The target is a phage tail assembly protein from Arcobacteraceae.

Target sequence: MNSKNKKTVAYLGDQKLELSTPLKIGGKDITEIVIKEPKVKDLKAVSHIKDDLEQTITLIANKSGFTIDEVEDFPTHIYMKLQELVKPFLS

Starting binder: QLERLREMSEEELLEWLEDFAESLFRMFSRRRRRLSIRQMRQIIRFLEELIRELERRPEISEEIRLYIRWMRFMIRGLRKRIRRQEEEAQ

Every structure and change in binding here comes from computation, not measurement.

The first step combines F25Y and K80E. In binder helix 2, F25 nestles among target L53, I57, E72, T76 and Y79, while K80 in helix 4 forms a salt bridge with target D52. The variant is predicted to engage the target far less strongly than the starting design, which remains the template (the best design so far, on which each step builds). No reliable bound arrangement emerges. Burying a hydroxyl could be costly, as could placing an acid beside D52, but the two effects can't be separated.

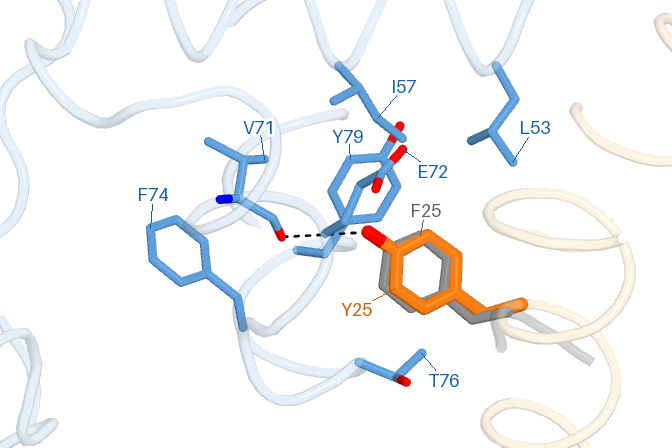
F25Y, with the old side chain in gray, the new one in orange, and target residues including L53, I57, E72, T76 and Y79 in blue. Here and below, any dashes link polar atoms that lie close in one sampled model; the text follows the consensus of the predictions, so the two can differ.

S29T changes a helix 2 serine that rests against target E72. The predicted effect on binding is favorable, and T29 joins the template. Threonine touches the same residue, so my guess is that its extra methyl fills the space a little better.

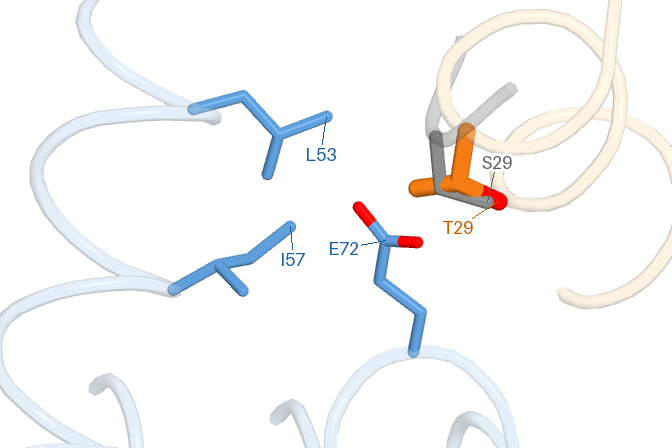
S29T beside target L53, I57 and E72.

R30N replaces a binder loop arginine that pairs with target D73. Should the binder carry it, affinity is expected to hold about steady, so the template keeps R30. Asparagine makes no lasting contact, which suggests this salt bridge contributes little.

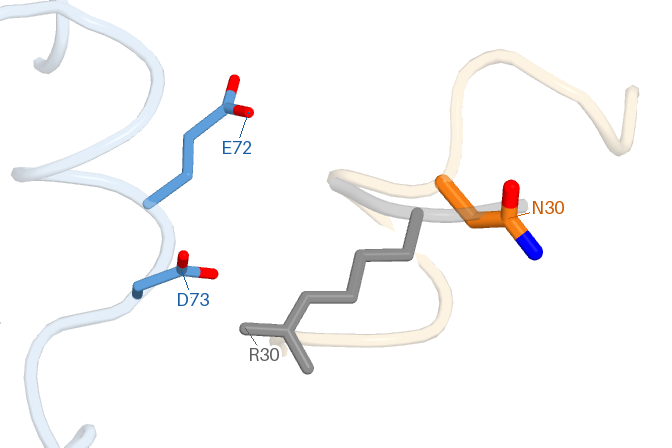
R30N near target E72 and D73.

Next come R30K and R69F together. Binder R30 pairs with target D73, and R69 in helix 4 pairs with target E84 while lying near the like charge of target K87. With both mutations, the modelled binder holds the target far less firmly, and neither is kept. K30 preserves its salt bridge, whereas F69 only grazes E84. Losing the charge pair at 69 is the likelier cause, though R69F isn't tested alone.

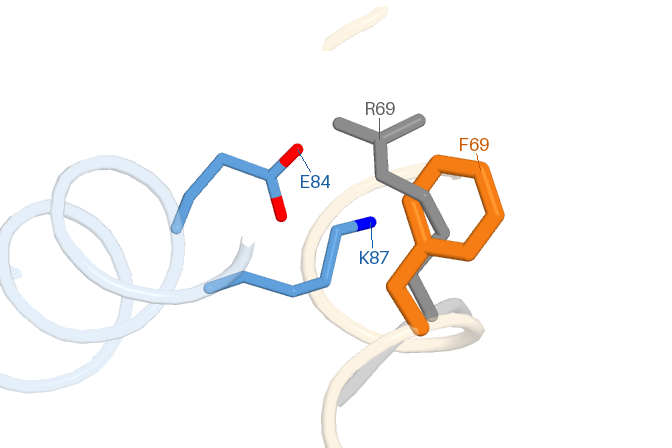
R69F with target E84 and K87.

E15R in helix 2 and R83A in helix 4 alter binder residues with no persistent target contact. The predicted hold is neither appreciably tighter nor looser, and the template stays as it is. The new side chains don't engage the target either, which probably explains why the charge changes are tolerated.

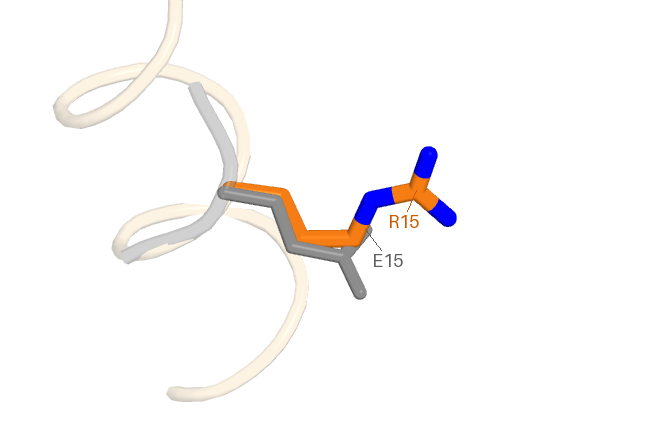
E15R, with no target residue close enough to draw.

Y67F and R84G both fall in helix 4. Binder Y67 leans on target M80, while R84 lies against target K50, hydrogen bonds to its backbone and pairs with target D51. The computed call is a large loss of binding, so both are dropped. F67 still meets M80, but G84 retains none of the arginine's contacts. That, plus glycine's tendency to destabilize helices, makes R84G the main suspect.

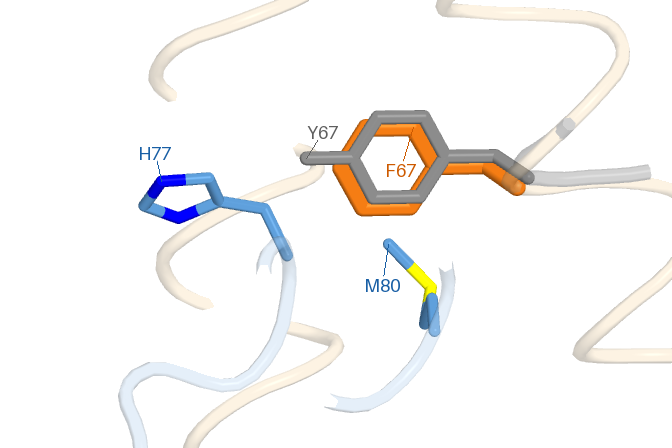
Y67F next to target H77 and M80.

G77V adds a side chain in helix 4, where the binder's glycine only skims target D52. This variant is predicted to engage the target more strongly than the template does, and it is carried forward. Valine sits against target D52 and L53, and binder M74 now reaches L53 too. It probably fills a gap and helps bury that leucine.

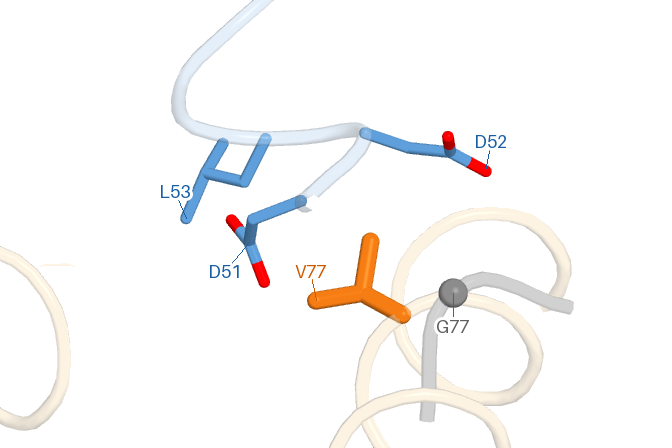
G77V alongside target D51, D52 and L53.

W70F swaps the helix 4 tryptophan that lies against target T76 and M80. The modelled effect on binding is about neutral, and W70 stays. Phenylalanine contacts target Y79 and M80, and binder R69 settles against target E84. A smaller aromatic ring seems able to do much the same job.

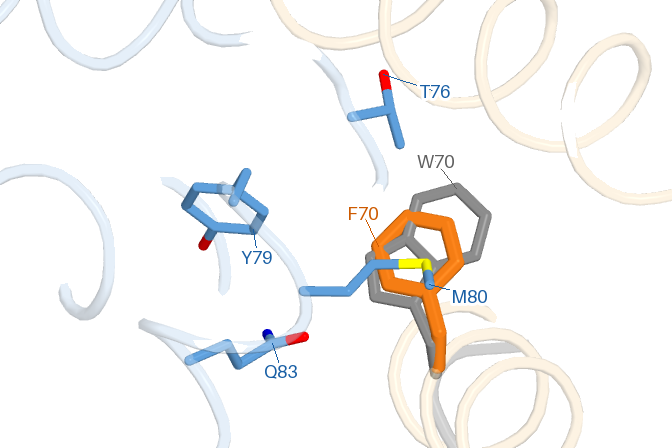
W70F among target T76, Y79, M80 and Q83.

E22R reverses the charge of a helix 2 residue that hydrogen bonds to both the side chain and backbone of target T76. If the binder carries it, predicted affinity stays roughly level, so it isn't adopted. R22 hardly reaches T76, binder F25 loses contact with it, and binder R26 loses its bonds to the target backbone at E72 and F74. However, binder E18 picks up backbone bonds to target T76 and H77, which may compensate.

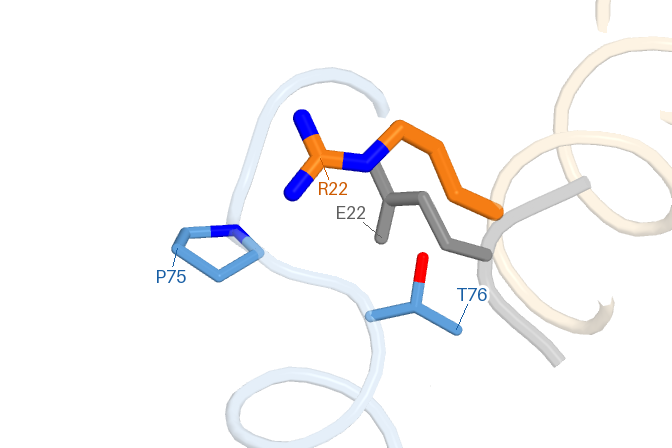
E22R by target P75 and T76.

Y67I replaces the binder tyrosine resting on target M80. With it, the binder is predicted to hold the target about as firmly, and the template is unchanged. Isoleucine still touches M80, although binder W70 slips off target T76. Apparently position 67 needs neither a ring nor a hydroxyl, which adds to the suspicion of R84G earlier.

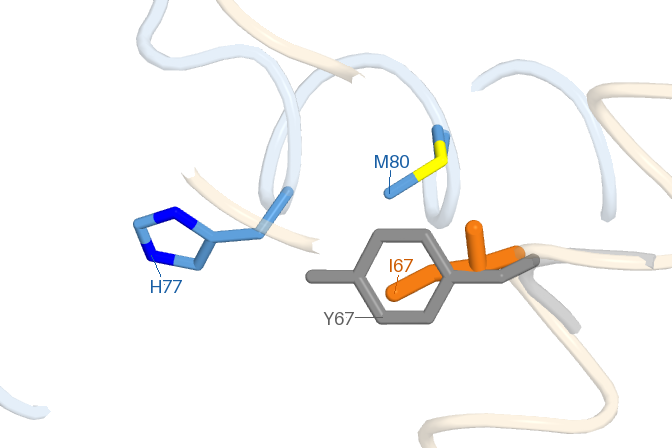
Y67I near target H77 and M80.

The next step pairs F73M with R84Q in helix 4. Binder F73 contacts target D52, L53 and Q83, and R84 lies along target K50 and D51, forming a salt bridge with the latter. The computed hold is much looser, and the pair is discarded. M73 retains only Q83, and Q84 merely brushes K50. Binder M74 also loses L53, and binder R76 loses its salt bridge to D52. Either mutation, or both, could be loosening this part of the interface.

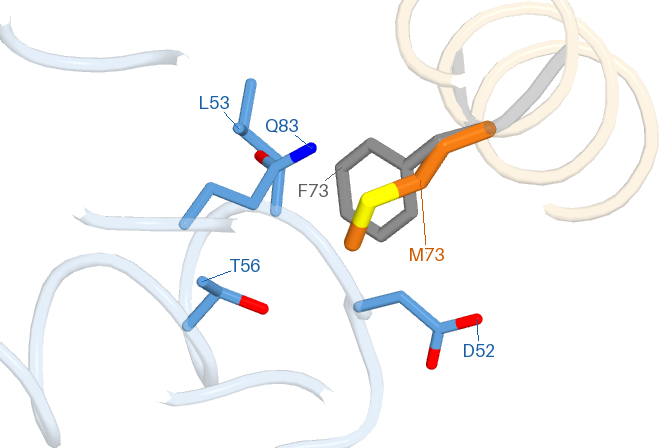
F73M with target D52, L53, T56 and Q83.

E22D shortens the binder acid that bonds to target T76. The predicted call is essentially no change in binding, so the template keeps E22. Aspartate holds the side-chain bond but loses the backbone one, while binder E18 bonds to target H77 and binder F25 gains contact with target E72. These shifts plausibly cancel out.

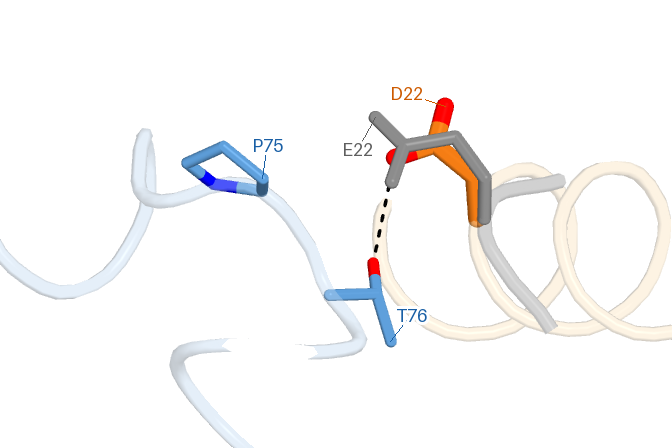
E22D beside target P75 and T76.

E22Q and F28A come together in helix 2, where E22 bonds to target T76 and F28 has only glancing contact with target L53. The double variant is predicted to engage the target more strongly, and it becomes the template. Q22 and A28 only graze those same partners. Binder E18 takes up backbone bonds to target T76 and H77, while binder R26 loses its backbone bonds and R30 its salt bridge. E22R produces a similar rearrangement without a gain, so the contacts don't explain this result, and neither mutation can take sole credit.

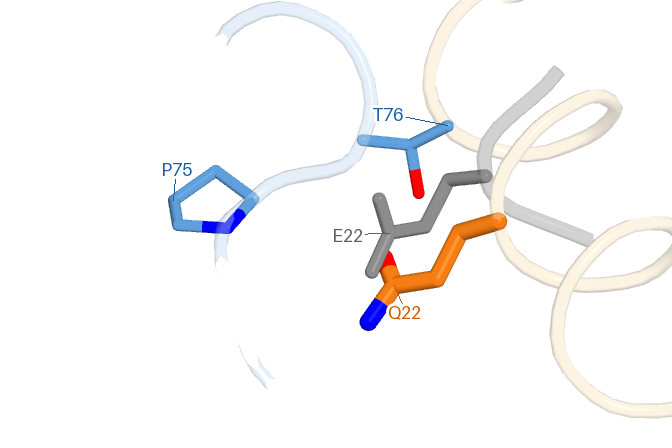
E22Q next to target P75 and T76.

F25I and L66I involve both contacting helices. Binder F25 touches target L53, I57, E72, T76 and Y79, and L66 in helix 4 touches target M80, K81 and E84. Their predicted effect on binding is detrimental, and neither is retained. I25 reaches only T76 and Y79, and I66 only M80. Isoleucine branches close to the backbone and probably covers less surface at each site, though either could dominate the loss.

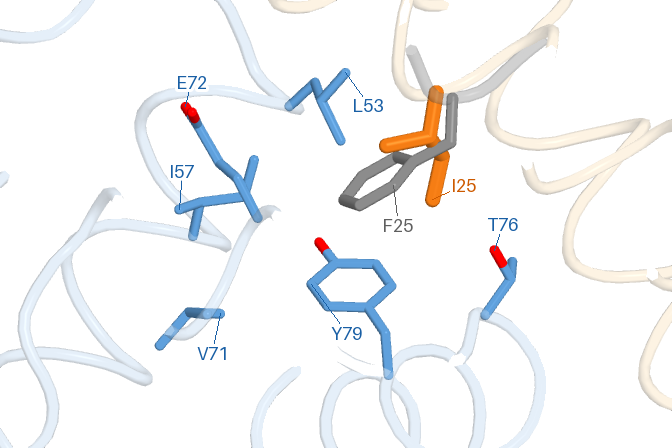
F25I among target L53, I57, V71, E72, T76 and Y79.

A21S adds a hydroxyl to a helix 2 alanine that abuts target T76. Should the binder carry it, affinity is expected to stay about the same, and A21 remains. Serine keeps the contact but gains no hydrogen bond to the target, so the hydroxyl seems to add nothing.

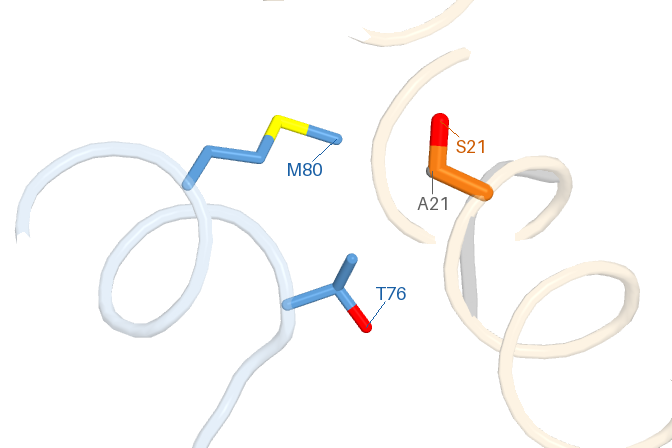
A21S near target T76 and M80.

L66M changes the binder leucine lying against target M80, K81 and E84. With methionine there, the modelled binder holds on about as firmly, and the template keeps L66. M66 contacts target H77, M80 and K81, so this flexible hydrophobic chain appears to trade one neighbor for another at little cost.

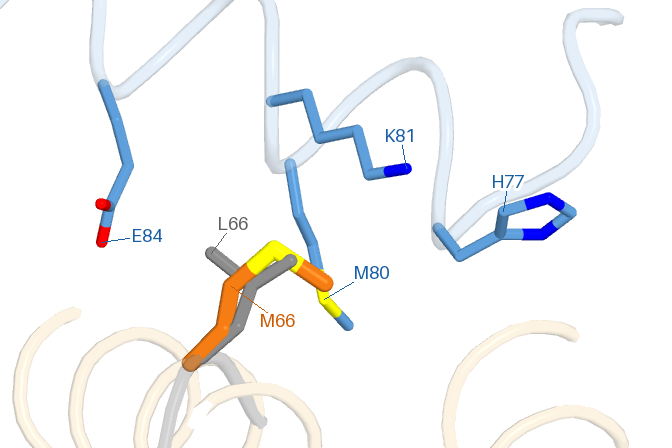
L66M alongside target H77, M80, K81 and E84.

W70I puts an aliphatic side chain where the binder's tryptophan meets target T76 and M80. The predicted hold is far looser, and the mutation is left out. I70 touches only M80, binder F25 loses target I57 and E72, and binder L66 loses target K81, although the backbone of binder Q22 gains a bond to T76. Since phenylalanine is tolerated here on an earlier template, a broad aromatic face probably helps seat the surrounding interface.

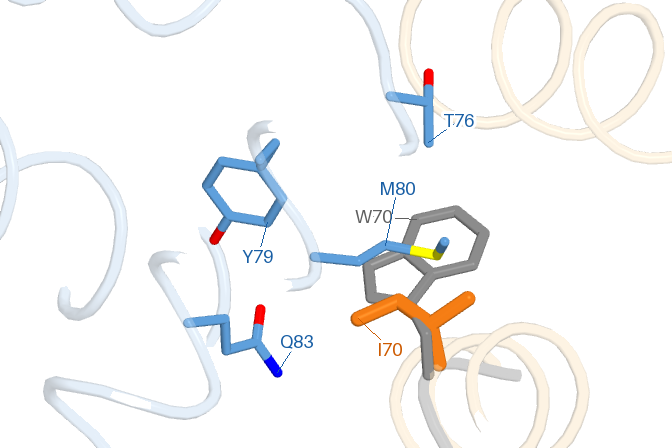
W70I with target T76, Y79, M80 and Q83.

The best design overall carries E22Q, F28A, S29T and G77V, and is predicted to bind far better than the starting one.

Final binder: QLERLREMSEEELLEWLEDFAQSLFRMATRRRRRLSIRQMRQIIRFLEELIRELERRPEISEEIRLYIRWMRFMIRVLRKRIRRQEEEAQ

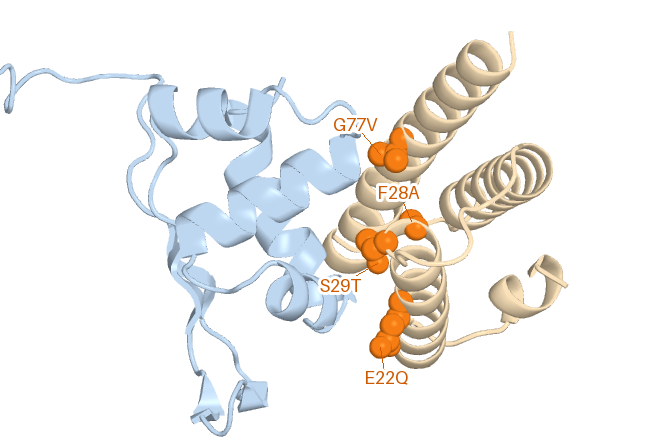
The final complex, with the target in pale blue, the binder in pale orange, and side chains that differ from the start as orange spheres.

For this target, the predictions favor a hydrophobic center built from binder helices 2 and 4. The clearest case for an aromatic ring is at position 70, against target M80. Binder F25 and F73, both contacting target L53, also look worth keeping, though that evidence comes from paired mutations. Valine at 77 and threonine at 29 each improve predicted binding, and both touch L53 in the final model. Position 66 accepts leucine or methionine, and 67 accepts tyrosine or isoleucine.

Around that center, the predictions favor positive charges on helix 4 facing the target's acids: binder R69 with target E84, K80 with D52, and R81 and R84 with D51. R81 is never mutated, and the others change only in pairs. The binder is more forgiving at 21, 22 and 30, with Q22 and A28 favored as a combination and E18 able to bond to the target backbone at T76 and H77. I'd avoid isoleucine at 70, and be wary of replacing F25 or F73 or removing the positive charge at 69, 80 or 84.